The target is a mechanosensitive ion channel MscS C-terminal domain-containing protein.

Target sequence: MEKRRIHFTFGVVYGTSTKKLKKILGIVKDIFNEIELADIDRVHFKEFGDFSLNFEVAYYIGTGDYNKYMDVQQEINFALKEQFEKEGIEFAYPTQTIFVNK

Starting nanobody, numbered sequentially along the chain: EVQLLESGGGLVQPGGSLRLSCAASGRTDSLNGMGWFRQAPGKGREFVATIGWRLGIKYYGDSVKGRFTISRDNSKNTAYLQMNSLRAEDTAVYYCAASSKPKRWYLEQGGYDYWGQGTQVTVSS

Every structure here, and every gain, loss or neutral effect, is a computational estimate rather than a measurement.

Problem: In plain terms, does L55I help or harm binding?

Solution: It is predicted to help. In the binder's CDR2 loop, Leu55 rests against target Asp30, Ile31, Glu34 and Gln83, and its backbone hydrogen-bonds to Glu34. Ile55 does the same, so the contacts don't explain the gain, though a side chain that branches closer to the backbone may fit this helical surface better. This variant becomes the best design so far.

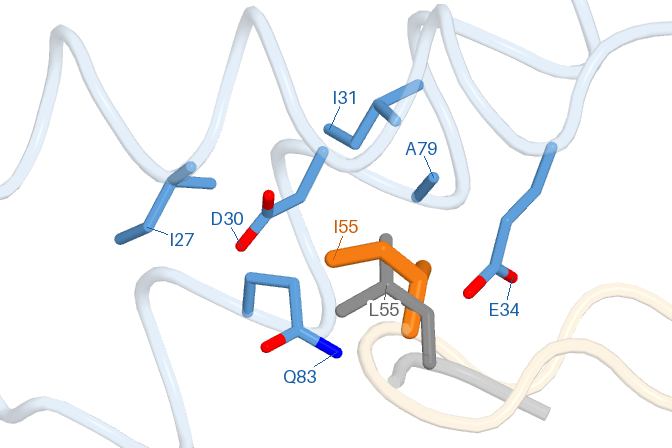
L55I, with the old side chain in gray, the new one in orange, and target residues including Asp30, Ile31, Glu34 and Gln83 in blue. Throughout, dashed lines are the polar contacts of just the one model drawn; only those that persist from model to model count as bonds in the text.

Problem: What effect does N32K+I57Y have on affinity?

Solution: Predicted affinity falls sharply. Binder position 32, in CDR1, only trades a glancing contact with target Glu34 for one with Asn33. In CDR2, Tyr57 keeps the interactions Ile57 has with target Glu34 but loses the packing against Ile35. The larger ring may fit poorly there, although neither mutation is tested alone. Both are dropped.

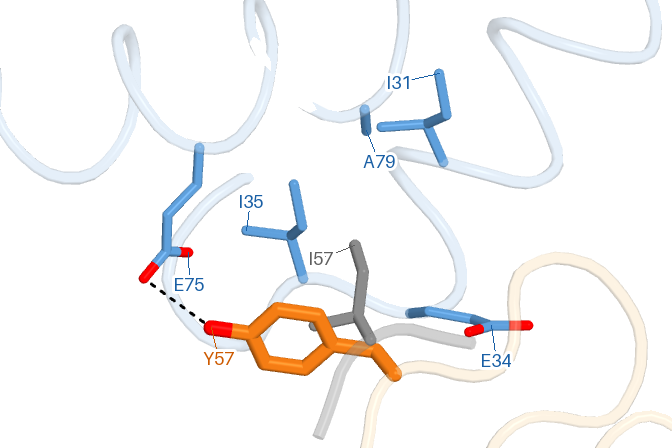
I57Y beside target Ile31, Glu34, Ile35, Glu75 and Ala79.

Problem: Should we worry that K103S might wreck binding?

Solution: No, it seems to leave predicted binding alone. The binder's Lys103, in CDR3, forms a salt bridge with target Asp39 and a hydrogen bond to the backbone of Ala38. The shorter Ser103 gives up both and settles against target Asn33, which suggests that those polar links add little overall. With nothing gained, Lys103 stays.

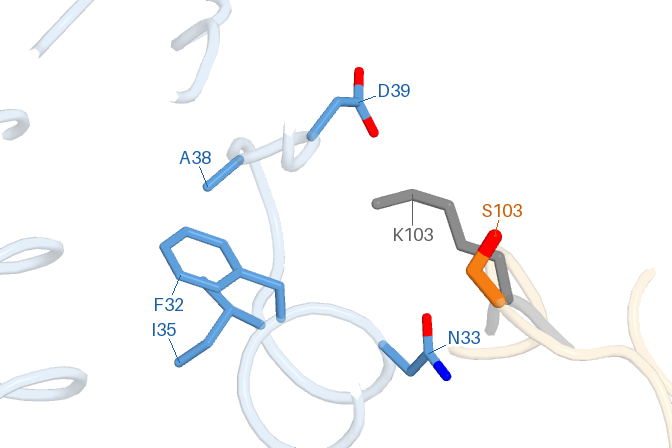
K103S with target Phe32, Asn33, Ile35, Ala38 and Asp39.

Problem: Is I55T+Y59H an upgrade?

Solution: No, it is a large predicted downgrade. The variant cannot be placed reliably on the target, so its contacts are unknown. Threonine puts a smaller, polar group where binder Ile55 meets target Ile31, while histidine replaces a CDR2 tyrosine that lies against target Glu36 and hydrogen-bonds to its backbone. Either mutation could be responsible, and neither is kept.

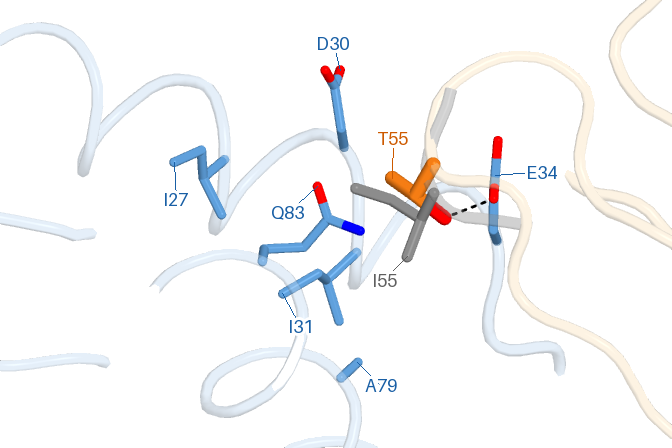
I55T among target Ile27, Asp30, Ile31, Glu34, Ala79 and Gln83.

Problem: Does G56D help binding or harm it?

Solution: It harms predicted binding severely. The binder's Gly56 belongs to a stretch of CDR2 whose backbone hydrogen-bonds to target Glu34, and with aspartate there, no convincing complex emerges. A negative charge may repel that glutamate, or the loop may need a shape that only glycine adopts easily. Gly56 remains.

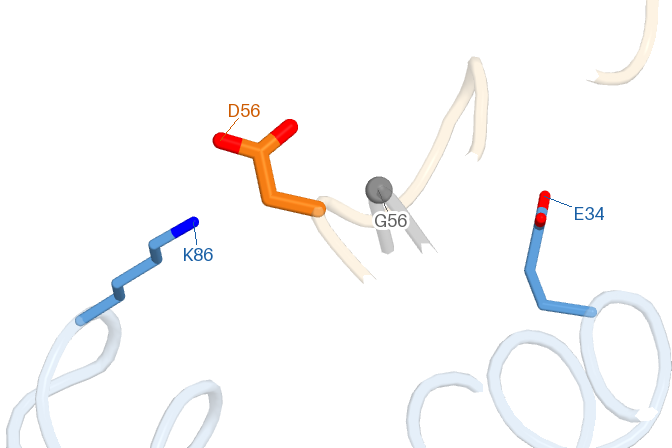
G56D with target Glu34 and Lys86.

Problem: How does I55Y affect affinity for the target?

Solution: Computed affinity drops steeply. The binder's Tyr55 keeps the contacts of Ile55 and adds a hydrogen bond to target Asp30. Elsewhere, binder Ile57, Lys65 and Tyr106 gain interactions with target Glu75, Asp71 and Glu36 respectively, while binder Arg54 stops packing against Asp30. These contacts hardly account for the drop, but the bulky ring may strain the fit. Ile55 is retained.

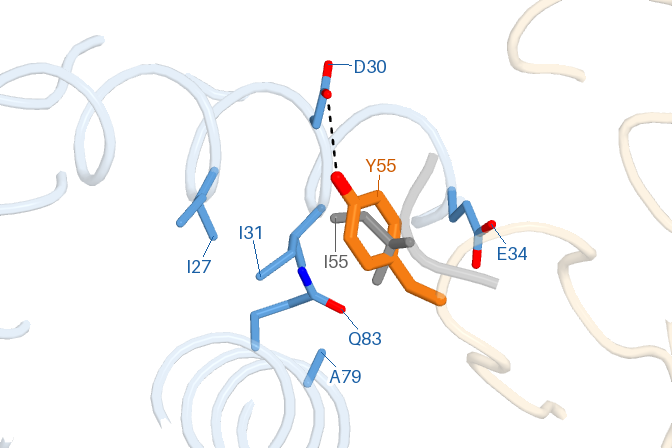
I55Y with target residues including Asp30, Ile31, Glu34 and Gln83.

Problem: Is there reason to fear that K103H will spoil binding?

Solution: No, modelled binding is about the same. The binder's His103 hydrogen-bonds to target Asp39, replacing lysine's salt bridge there and its bond to the Ala38 backbone. Binder Ile57 also reaches target Glu75. As with serine, a full positive charge at 103 appears optional, and the best design so far is unchanged.

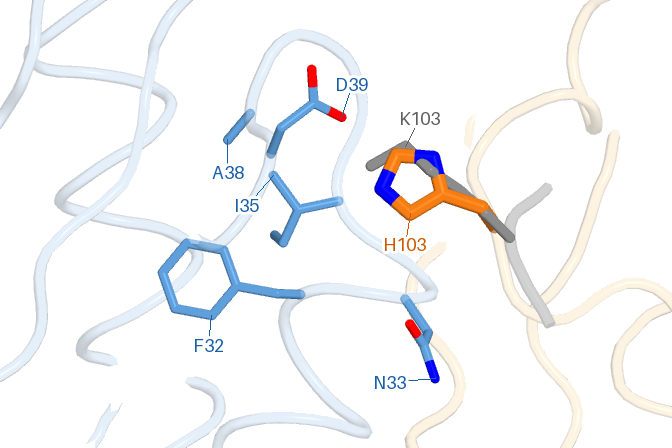
K103H near target Phe32, Asn33, Ile35, Ala38 and Asp39.

Problem: Does Y59T count as an upgrade?

Solution: No, the prediction is more of a sidegrade. The binder's Tyr59 leans on target Glu36 and bonds to its backbone, whereas the short Thr59 makes no lasting contact. Either the tyrosine contributes little, or new packing between binder Ile57 and target Glu75 makes up for it. Tyr59 stays.

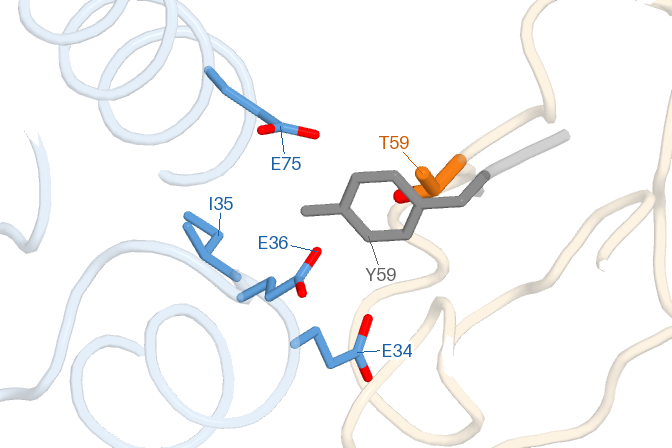
Y59T alongside target Glu34, Ile35, Glu36 and Glu75.

Problem: Put simply, does R54Y help or harm?

Solution: It does great harm to predicted binding. In CDR2, the binder's Arg54 lies against target Asp30 and forms a salt bridge with it. Tyr54 keeps only the backbone hydrogen bond to target Glu34. The likely cost is the lost charge pairing, which a neutral ring cannot supply, and the mutation is discarded.

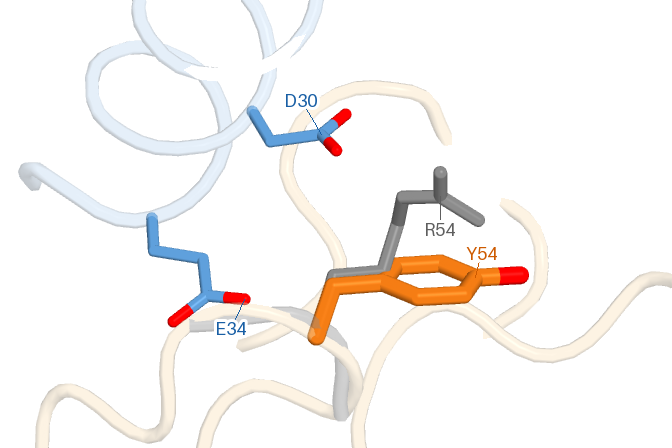
R54Y with target Asp30 and Glu34.

Problem: What happens to affinity with G56F+I57L?

Solution: It is expected to decrease greatly. Binder Gly56 and Ile57 both offer backbone hydrogen bonds to target Glu34, and Ile57 also nestles against Glu34 and Ile35. The variant has no trustworthy bound arrangement to compare. Phenylalanine may distort the loop, which would fit the G56D result, but leucine's share is unknown. Neither is carried forward.

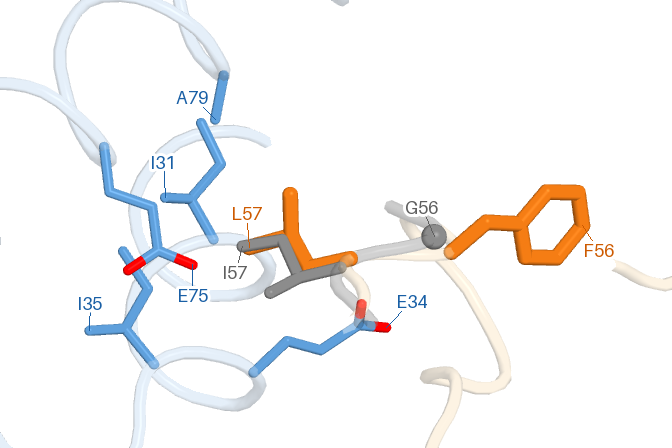
G56F+I57L beside target Ile31, Glu34, Ile35, Glu75 and Ala79.

Problem: Should R54K make us nervous about binding?

Solution: No, predicted binding holds roughly steady. The binder's Lys54 loses arginine's packing against target Asp30 but preserves the salt bridge and the backbone bond to Glu34. Binder Ile57 and Arg104 also pick up contacts with target Glu75 and Glu34 respectively. Set beside R54Y, this suggests that positive charge is what counts here. The best design so far keeps Arg54.

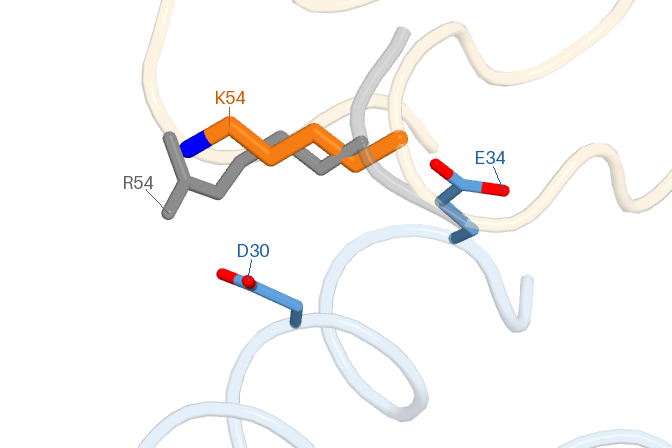
R54K with target Asp30 and Glu34.

Problem: Would W53N+K103N be an upgrade?

Solution: No, it is computed to be a sidegrade. In CDR2, the binder's Trp53 has a backbone bond to target Glu34, which Asn53 merely grazes. Binder Asn103 gives up lysine's links to target Ala38 and Asp39 and just brushes Asn33, while binder Ile57 gains contact with target Glu75. Neither original side chain seems essential, but the pair is not adopted.

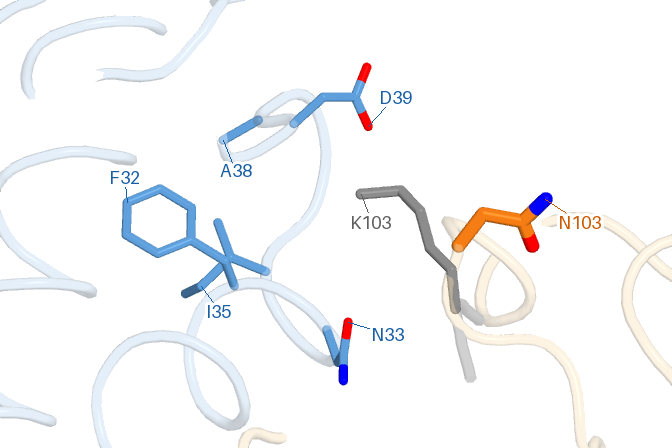
K103N with target Phe32, Asn33, Ile35, Ala38 and Asp39.

Problem: Is I55L+Y106F helpful or harmful to binding?

Solution: Harmful, by prediction. The binder's Leu55 touches the same residues as Ile55. In CDR3, Phe106 extends tyrosine's packing on target Glu36 to Glu34 and Ile35, so lost contacts are not the explanation. Undoing the favorable L55I is a plausible cause, though Y106F is not tested separately. Both mutations are set aside.

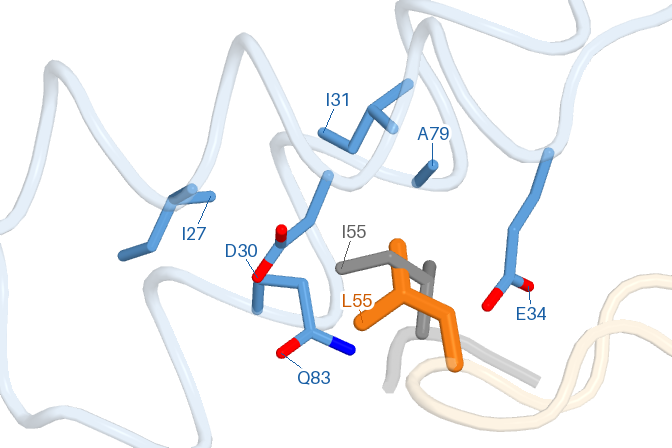
I55L among target residues including Asp30, Ile31, Glu34 and Gln83.

Problem: How does affinity respond to N32R+Y106R?

Solution: Predicted affinity increases. The binder's Arg32 only skims target Asn33 and Glu34, much as Asn32 skims Glu34. Binder Arg106 loses tyrosine's packing against target Glu36 and finds no stable partner in this model. Direct contacts don't explain the gain, but added positive charge may suit this acidic surface. The pair goes forward together in the new best design so far.

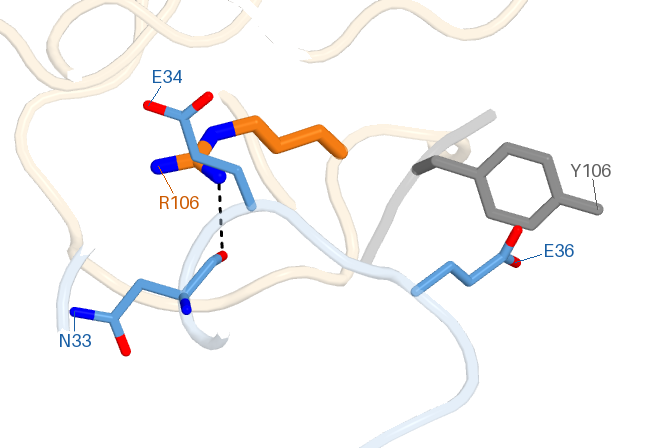
Y106R with target Asn33, Glu34 and Glu36.

Problem: Should we be concerned that G52V+L107I could ruin binding?

Solution: Yes, binding is predicted to worsen drastically. Beforehand, binder Gly52 in CDR2 lightly touches target Glu34, and Leu107 in CDR3 rests on target Glu36. Afterward, the nanobody has no dependable placement. Valine might crowd the loop that holds Glu34, but the two mutations cannot be disentangled, and both are left behind.

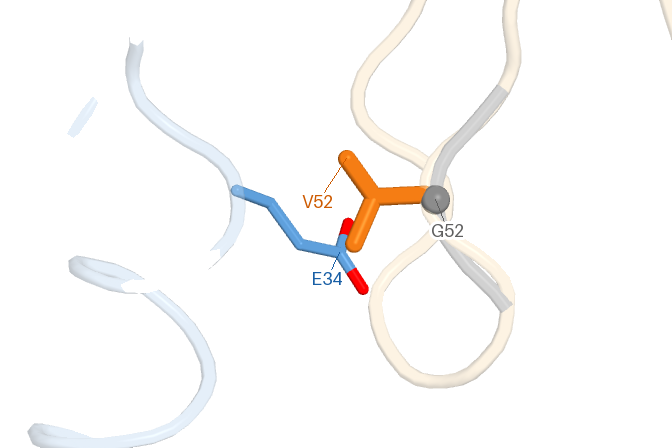
G52V near target Glu34, with the variant laid onto the earlier design's pose.

Problem: Is L107E+Y112A an upgrade?

Solution: Yes, a predicted upgrade. The binder's Glu107 gives up leucine's contact with target Glu36, and position 112, also in CDR3, has no persistent contact before or after. Elsewhere, binder Pro102 and Lys103 now meet target Asn33, and Lys103 bonds to the backbone of target Ile35, while binder Arg54 loses its packing against Asp30. The mutations may act indirectly by letting CDR3 settle differently. Both are kept, though neither can be credited alone.

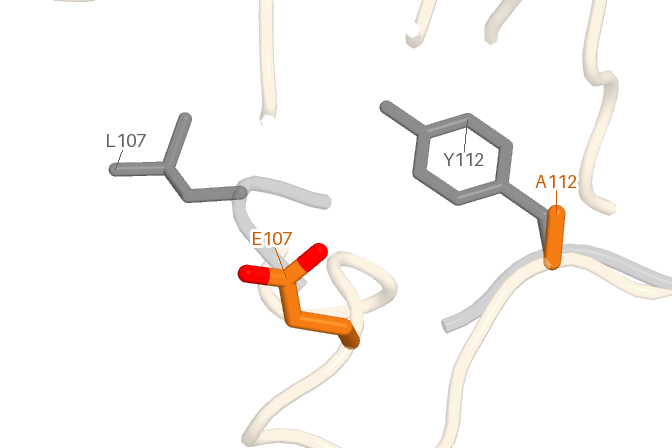
L107E+Y112A, with the old binder laid onto the new pose and no target residue close enough to draw.

The best design overall carries N32R+L55I+Y106R+L107E+Y112A. It is predicted to bind far better than the starting nanobody, and its interface is modelled with confidence.

Final sequence: EVQLLESGGGLVQPGGSLRLSCAASGRTDSLRGMGWFRQAPGKGREFVATIGWRIGIKYYGDSVKGRFTISRDNSKNTAYLQMNSLRAEDTAVYYCAASSKPKRWREEQGGADYWGQGTQVTVSS

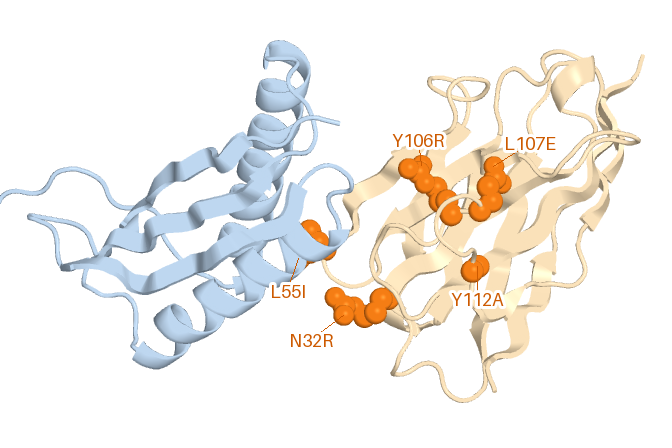
The whole final complex, with the target in pale blue, the binder in pale orange and the side chains that differ from the start as orange spheres.

So what does this target want from a binder? The predictions favor a CDR2 loop whose backbone, from Trp53 through Ile57, hydrogen-bonds to target Glu34. Within that loop they favor arginine or lysine at 54 to pair with target Asp30, isoleucine at 55 against target Ile31 and its neighbors, and glycine at 56. Binder Ile57, which ends up against target Glu34, Ile35 and Glu75, also looks worth preserving, as does Gly52, though both are mutated only in pairs.

Around that core, the predictions lean toward positive charge facing the target's acids. In the final model, binder Lys103 and Arg104 form salt bridges with target Asp39, and Arg106 now forms one with target Glu36. Not every contact is needed, however: binder position 103 accepts several polar residues, and the aromatic side chains at 53 and 59 appear replaceable.

The mutations to avoid, by these predictions, cluster in CDR2: tyrosine in place of the charge at 54, a large ring at 55 and an acid at 56. Paired mutations also cast doubt on a small polar residue at 55 and on added bulk at 52, 56 or 57. Preserving the fit of this loop appears to matter more than adding contacts.